# A nanobody against the RusA endonuclease of Auritidibacter ignavus

The nanobody covered a mixed surface on the RusA family crossover junction endodeoxyribonuleclease of Auritidibacter ignavus: a leucine-rich helix, the loop following it, and neighbouring strands bearing acidic, polar and basic side chains. All structures and binding outcomes were predicted from computer models, and none was measured.

Target sequence: MTPDEILGLPEGYLSLLAQEPSIEFTVPGNPVPKGRPRVTKTGHTYTPERTLNAELAILTAYTKAGGRKHHNKTTRFTVVMIFDLDHRRRVDIDNLQKTVLDGLNKWAWADDTQVTKVHAMKRHVPKGQAKTTITIYQHDPT

Starting nanobody: DVQLQASGGGSVQAGGSLRLSCVASQNLDVGGRNGWYRQVPGSQRERVALIFRTVTDYAGSVEGRFTISRDNAKNSIYLQMNNLKPEDSAVYYCRALIDGVYWGQGTQVTVSS

Modelled complex:
């Protein structure tokens, strides 16, 4: 068990605590996993409404917290995601991460390839305490 | 709206102590990077001490002399500053996560030799 796991933190996050993040914010409600695209009666594909609303909620929380649109394609980012779920249904953490990354794409970074590290964990919390906590660090290209 | 009120600054001779308090108007997210920064005119704001769940993190220049604590029932963050040095003179700002990061107005600490 890593020191981070003993403290209920994502693996590798303790090493980041001394660094100042560019932004830190919360998104209320149960984390929503990325849904599969669906097909309309006319043959068009679309993202399910639940997924689109979750992506919008993430972007809205980012901008409310003072997040800016980044046009720079050279900056690199580390993203820390803590998913607090108040239910026990199975949810794959990679699908939760994808909702966050897709919701912030073209805003928190210009291109998803600029995100070079992700530290993520999911936890069970009491009913009514569900949320997602997002912390973003910037660093120079390597 | 959300407000952080910082207090407890003042003037003290080197070797003295001060206790800073920061009271939030809403509940703090204890999982956030909550704590204290300081700034000397002409310099960037620098980290002093953070409390994040059960983890405390101190700048090397204050470790062993400063102690951060939190009282969740009072929405409060405290900084006990002992063995103060002239280099500790700065405006001290509290920082807290609620739905985003908020900053207090600052409280002046002046340490004379």
């Amino acid at each position: 068990m890593t020191p981070d796991e003993i403290l209920g933190l994502p693996e590798g996050y303790l090493s980041l605590l001394a660094q100042e993040p560019s932004i830190e914010f919360t998104v209320p409600g149960n984390p929503v996993p990325k849904g599969r695209p669906r097909v309309t009666k006319t043959g068009h594909t679309y993202t399910p409404e639940r997924t689109l609303n979750a992506e919008l909620a993430i972007l809205t929380a980012y901008t409310k917290a003072g997040g800016r649109k980044h046009h720079n394609k050279t900056t690199r980012f580390t993203v820390v995601m803590i998913f607090d779920l108040d239910h026990r249904r199975r949810v794959d953490i990679d699908n939760l991460q994808k909702t966050v990354l897709d919701g912030l794409n073209k805003w928190a970074w210009a291109d998803d390839t600029q995100v070079t590290k992700v530290h993520a964990m999911k936890r069970h919390v009491p009913k009514g305490q569900a949320k997602t906590t997002i912390t973003i660090y910037q660093h120079d290209p390597t | 709206d959300v407000q952080l009120q910082a207090s407890g600054g003042g003037s003290v001779q080197a070797g003295g102590s001060l206790r800073l308090s920061c009271v939030a108007s809403q509940n703090l997210d204890v999982g956030g990077r909550n704590g204290w920064y300081r700034q000397v005119p002409g310099s960037q704001r620098e980290r002093v001490a953070l409390i994040f769940r059960t983890v405390t993190d101190y700048a090397g220049s204050v470790e062993g002399r400063f102690t951060i604590s939190r009282d969740n029932a009072k929405n409060s963050i405290y900084l006990q500053m002992n063995n103060l040095k002239p280099e500790d003179s700065a405006v001290y700002y509290c920082r807290a996560l609620i739905d985003g990061v908020y900053w207090g107005q600052g409280t002046q600490v002046t340490v004379s030799s």

Numbering runs sequentially along each chain, without an antibody scheme. Every substitution was in the binder, and each mutant was built from and compared with the incumbent, the best design so far.

## R33S, D57V and L97H

In CDR1, R33 hydrogen-bonded to the backbone of target L17 and Q19, lay against P21 and E24, and bonded to E24 through its own backbone. D57 in CDR2 grazed target L17 and A18, while L97 in CDR3 rested on target E24 and T26. Carrying R33S, D57V and L97H, the nanobody was predicted to be a far weaker binder than the incumbent. No reliable pose emerged. Serine probably could not match arginine's reach, although the effects were inseparable.

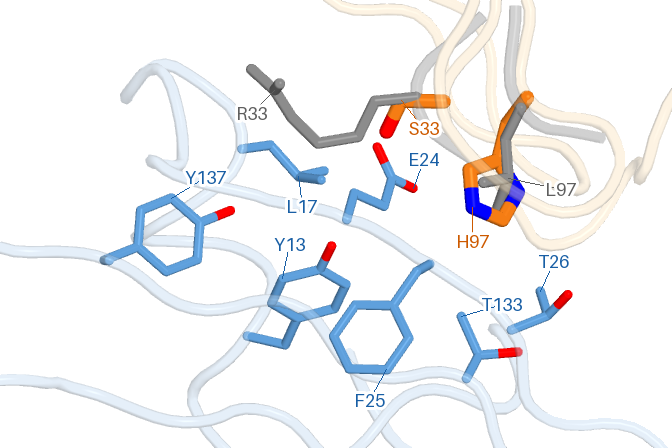
R33S and L97H overlaid on the earlier pose, with old side chains gray, new ones orange, and target residues including L17, E24 and T26 blue. Dashes in these pictures mark polar contacts in a single prediction; the discussion ignores those that don't recur across predictions.

## R33P and L97D

R33P and L97D replaced the same arginine and leucine, both of which touched target E24. With these in place, the modelled binder appeared to underperform the incumbent by a wide margin, and its placement was uncertain. Proline lacks a backbone NH and aspartate would bring negative charge near target E24, so either could have hurt.

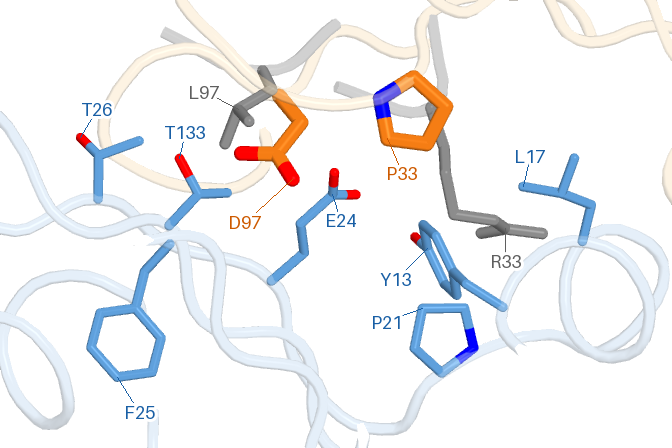
R33P and L97D overlaid on the earlier pose, near target P21, E24 and T26.

## D29N, D57F and L97N

D29 in CDR1 formed a salt bridge with target K131, D57 skirted target L17, and L97 covered target E24 and T26. Under D29N, D57F and L97N, predicted affinity moved sharply downward. The complex had no dependable geometry. Another polar replacement for L97 hinted that its hydrophobic contact mattered, but it was never changed alone.

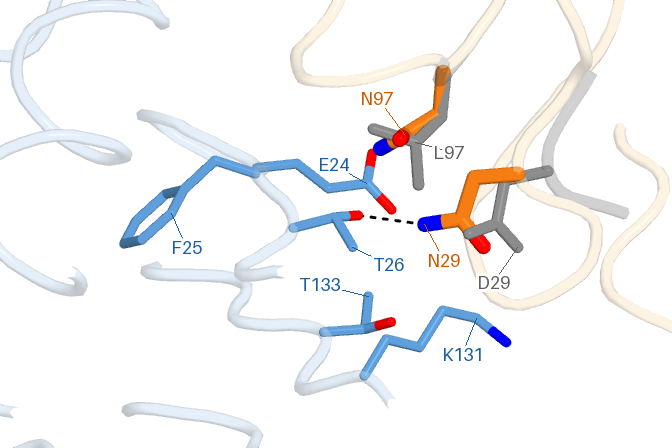
L97N and D29N with target E24, T26 and K131.

## G31S

G31 in CDR1 had no consistent target contact. When the binder underwent G31S, its complex was predicted to form more readily, and this mutant became the incumbent. The serine hydrogen-bonded to target R123. Elsewhere, D29 settled against target K131, L97 reached target F25, and the I98 backbone bonded to target T26. The new hydroxyl or a less flexible loop may have helped in this background.

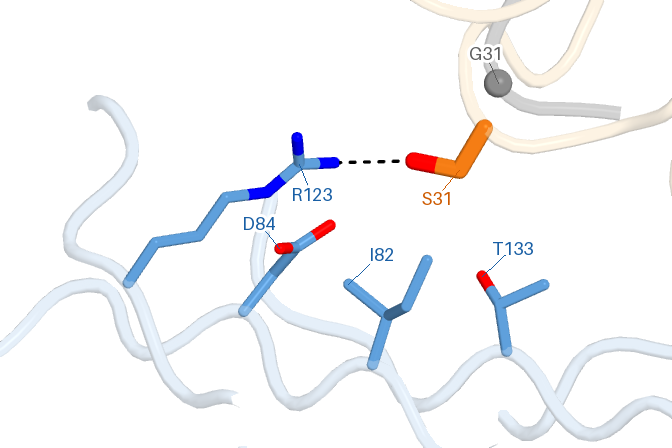
G31S with target I82, D84, R123 and T133.

## R33K, T54W and R95Y

R33 now also formed a salt bridge with target E20. R95 in CDR3 paired with target E20 and E24, and T54 in CDR2 brushed target L7. The computed call for R33K, T54W and R95Y was that binding was far down. No convincing arrangement was found. Lysine keeps arginine's charge without its branched hydrogen-bonding group, and tyrosine is neutral, so the acidic patch may have been left poorly matched.

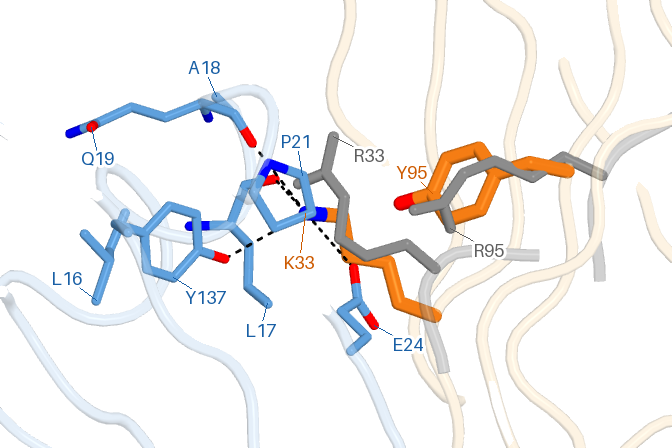
R33K and R95Y with target L17, Q19, P21 and E24.

## R33F, F52I and G100K

R33 gripped the target loop, F52 in CDR2 lay on target L9 and L17, and G100 in CDR3 scarcely reached target E24, F25 and A65. With R33F, F52I and G100K present, the binder's hold was expected to loosen greatly. The pose was unresolved. Phenylalanine's inability to supply arginine's polar contacts was one plausible cause.

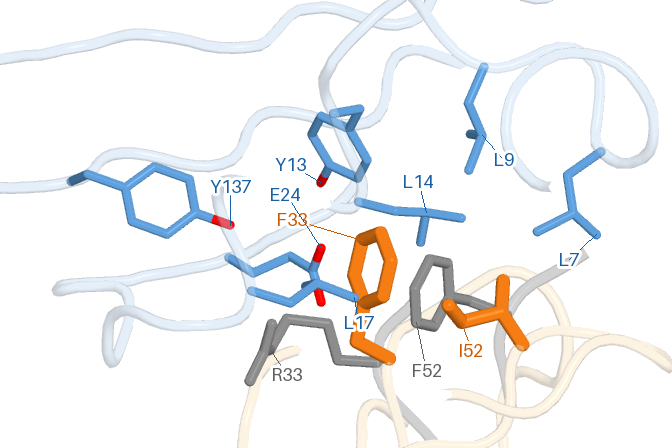
R33F and F52I with target L9, Y13, L17 and E24.

## S31A, R95M and I98L

S31 bonded to target R123, R95 bridged target E20 and E24, and I98 in CDR3 met target T26 through its backbone. Carrying S31A, R95M and I98L, the nanobody was predicted to bind far more weakly than the incumbent. It could not be placed reliably. Losing the charge of R95 beside the glutamates seemed the likeliest cost, though this was not isolated.

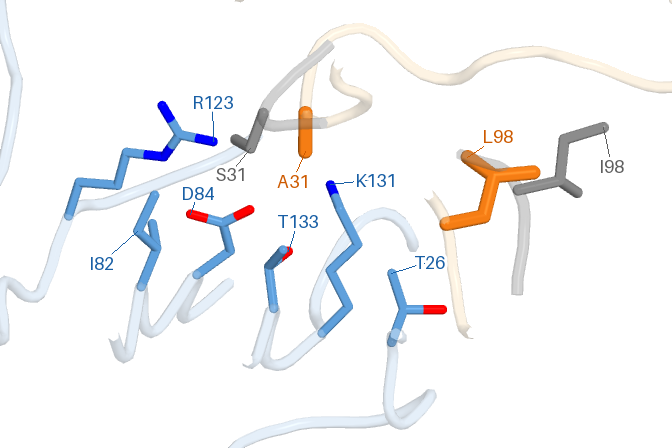
S31A and I98L overlaid on the earlier pose, near target T26, I82 and R123.

## G100A

G100A added a methyl group where glycine had only skimmed target E24, F25 and A65. With it in place, the modelled binder appeared roughly to match the incumbent, which was retained. Alanine nestled against target A65, but R53 lost its packing on target R123 and I98 its bond to target T26. These changes may have cancelled out.

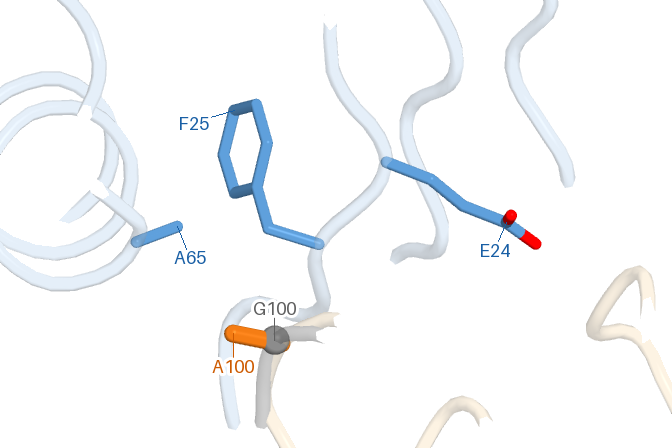
G100A with target E24, F25 and A65.

## D29N and R53L

D29 touched and formed a salt bridge with target K131. R53 in CDR2 bonded to the backbone of target G8 and lay against the like-charged target R123. Under D29N and R53L, predicted affinity moved strongly upward, and both were carried forward.

N29 stayed against target K131 and hydrogen-bonded to target T26 and T133, while L53 kept contact with target R123. S31 gained packing on target I82, although L97 left target T26 and D99 lost its salt bridge to target K64. Relief of charge repulsion and the new hydrogen bonds were both plausible contributors, and neither substitution could claim the gain alone.

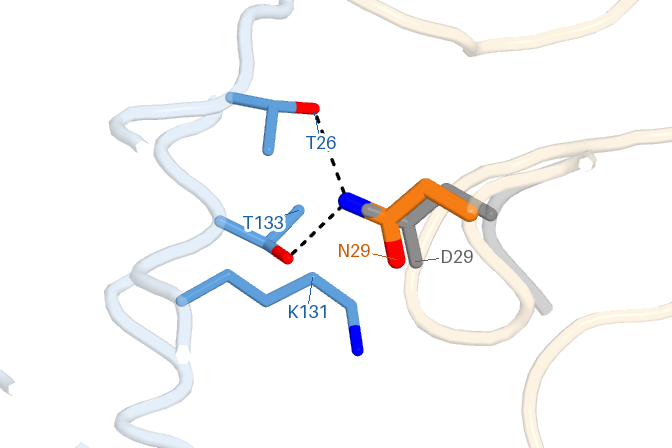
D29N with target T26, K131 and T133.

## F52L, D57N and G100R

F52 sat among target L9, Y13 and L17, D57 now leaned on target L17, and G100 hardly met target E24 and A65. When the binder underwent F52L, D57N and G100R, its complex was predicted to form more readily, making this the incumbent. L52 and N57 preserved their predecessors' contacts, and R100 lay against target A65. A more positive binder may have suited the site's acidic residues, but the contacts gave no clear explanation.

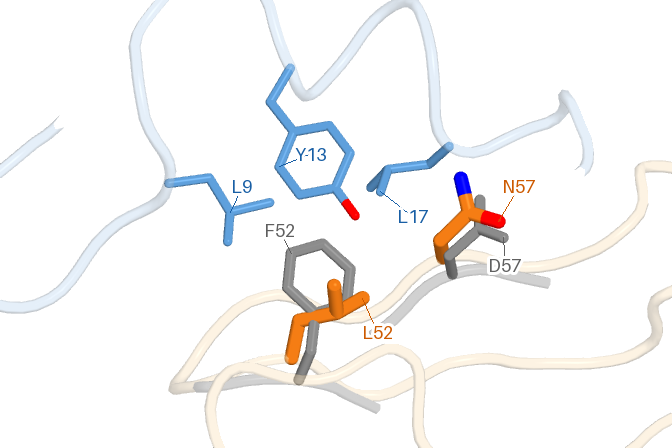
F52L and D57N with target L9, Y13 and L17.

## G32A and R33L

G32 in CDR1 lightly touched target E24 and T133, and the network around R33 now included a hydrogen bond to target Y137. For G32A and R33L, the computed call was that binding was steeply down. No trustworthy pose remained. Leucine could not reproduce arginine's polar network, a likely cost, though alanine might also have strained the loop.

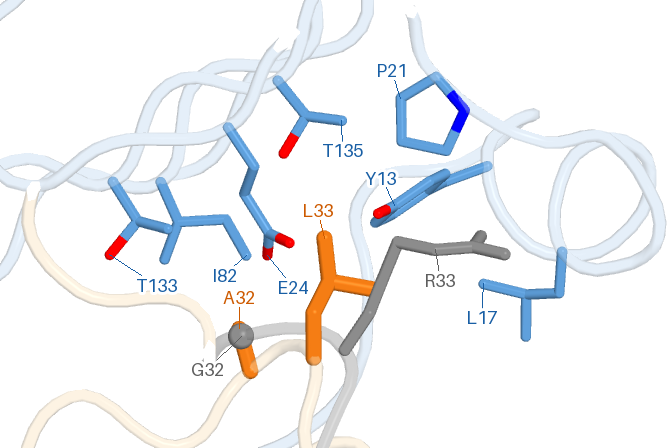
R33L and G32A overlaid on the earlier pose, near target L17, P21, E24 and T133.

## N29I, L52Q and D99S

N29 bonded to target T26 and T133, L52 covered target L9, Y13 and L17, and D99 in CDR3 paired backbone to backbone with target T26. With N29I, L52Q and D99S present, the binder's hold was expected to loosen.

I29 touched target T26 and K131 without hydrogen bonding, Q52 bonded to target Y13 but left L17, and S99 kept the backbone pairing. Framework Y37 also lost its packing on target E20. The losses at positions 29 and 52 probably outweighed gains elsewhere, including a bond from S31 to target T133.

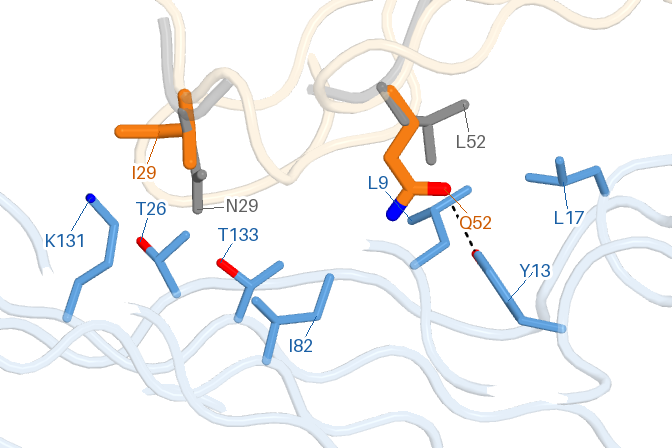
L52Q and N29I with target Y13, L17, T26 and T133.

## N29Y, L53W and V55Y

Large aromatics replaced N29, bonded to target T26 and T133, and the CDR2 residues L53 and V55, which rested on target R123 and L9 respectively. Carrying N29Y, L53W and V55Y, the nanobody was predicted to be a much weaker binder than the incumbent.

Y29 lay on target T26 and K131, W53 on target L9 and R123, and Y55 on target L9 and L14. The added packing apparently did not repay the loss of the N29 hydrogen bonds and of the salt bridge from R33 to target E20.

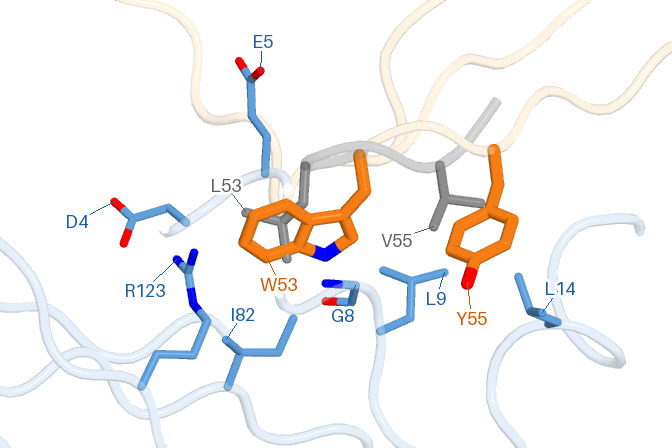
L53W and V55Y with target L9, L14 and R123.

## L53Q

L53Q put a neutral amide where leucine had touched target R123. Under this substitution, predicted affinity hardly moved, and the incumbent stayed. Glutamine kept the contact, while V55 gained target L14 and S31 lost target I82. Position 53 therefore seemed not to require a hydrophobic side chain.

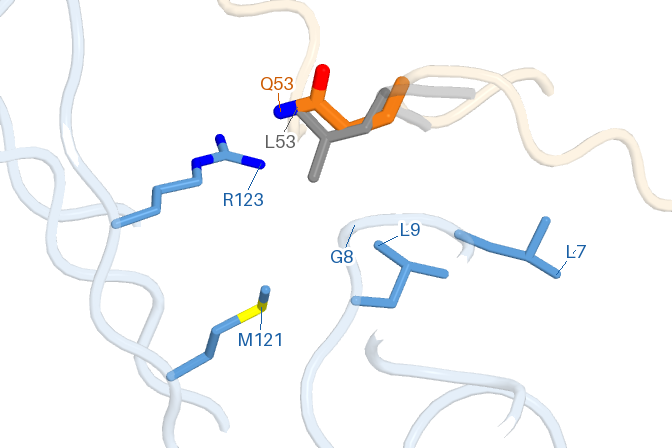
L53Q with target G8, L9, M121 and R123.

## D99V

D99 engaged target T26 through a bond between their backbones. When the binder underwent D99V, its complex was predicted to form about as readily, and aspartate was retained. Valine made the same bond, suggesting that the main chain did the work here.

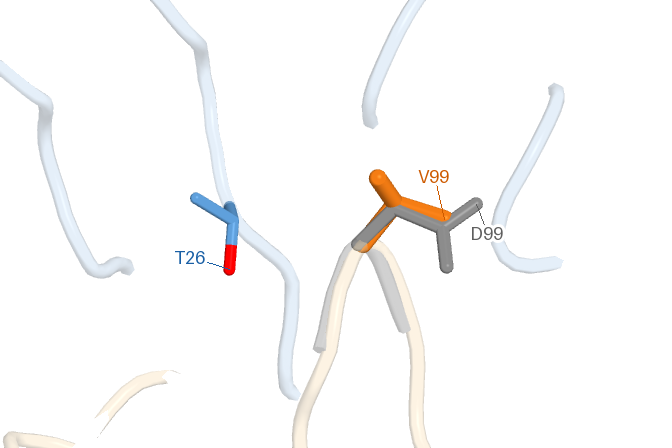
D99V with target T26.

## S31G

S31, now lying against target I82 and T133, was returned to glycine. The computed call for S31G was that binding was essentially flat, so serine stayed. Glycine only grazed those residues. The serine's earlier bond to target R123 was already absent from the incumbent, so its benefit may have depended on the surrounding sequence.

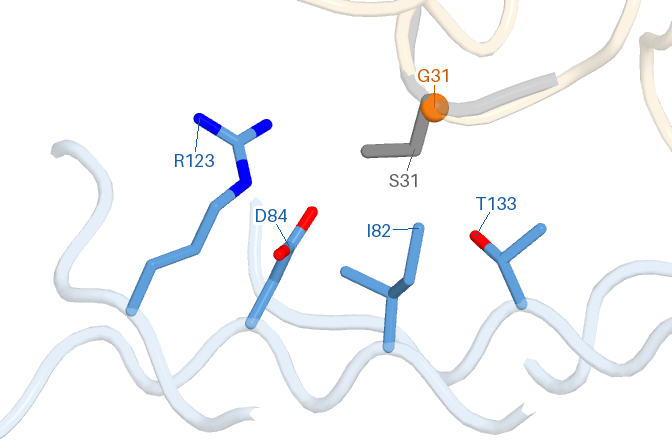
S31G with target I82, D84, R123 and T133.

## G31S, D29N, R53L, F52L, D57N and G100R together

The best design carried these substitutions. It was predicted to bind far better than the start, with a confidently modelled interface.

Final nanobody: DVQLQASGGGSVQAGGSLRLSCVASQNLNVSGRNGWYRQVPGSQRERVALILLTVTNYAGSVEGRFTISRDNAKNSIYLQMNNLKPEDSAVYYCRALIDRVYWGQGTQVTVSS

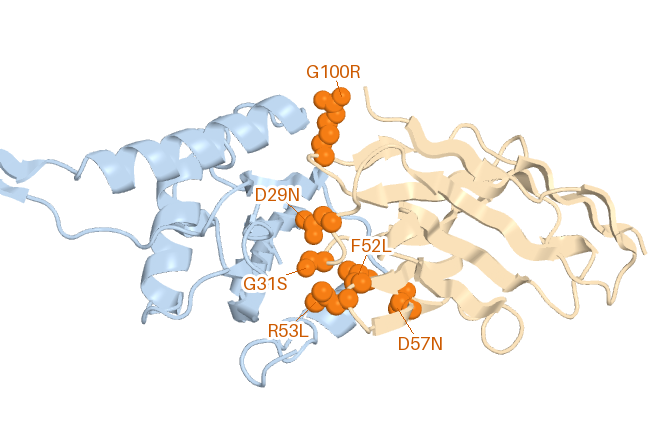
The final complex, with the target pale blue, the binder pale orange and side chains that differ from the start as orange spheres.

## What the predictions favored

The predictions favored arginines at binder positions 33 and 95, facing target E20 and E24, supported by Y37 on the former and hydrophobic L97 on the latter. Every mutant replacing R33, R95 or L97 fared far worse, though each carried other substitutions too.

Around this core, the preferred binder had a small hydrogen-bonding amide at 29 for target T26 and T133, leucine at 52 for target L9, Y13 and L17, and a medium-sized neutral residue at 53 beside target R123. N57 and R100 accompanied a gain without being tested alone. Positions 98 and 99 bonded through their backbones, and in the final background 99 tolerated valine and 31 tolerated glycine.

On evidence from combined substitutions, the predictions argued against positive charge beside target R123, polar replacements at binder positions 52 and 97, and trading hydrogen bonds for aromatic bulk.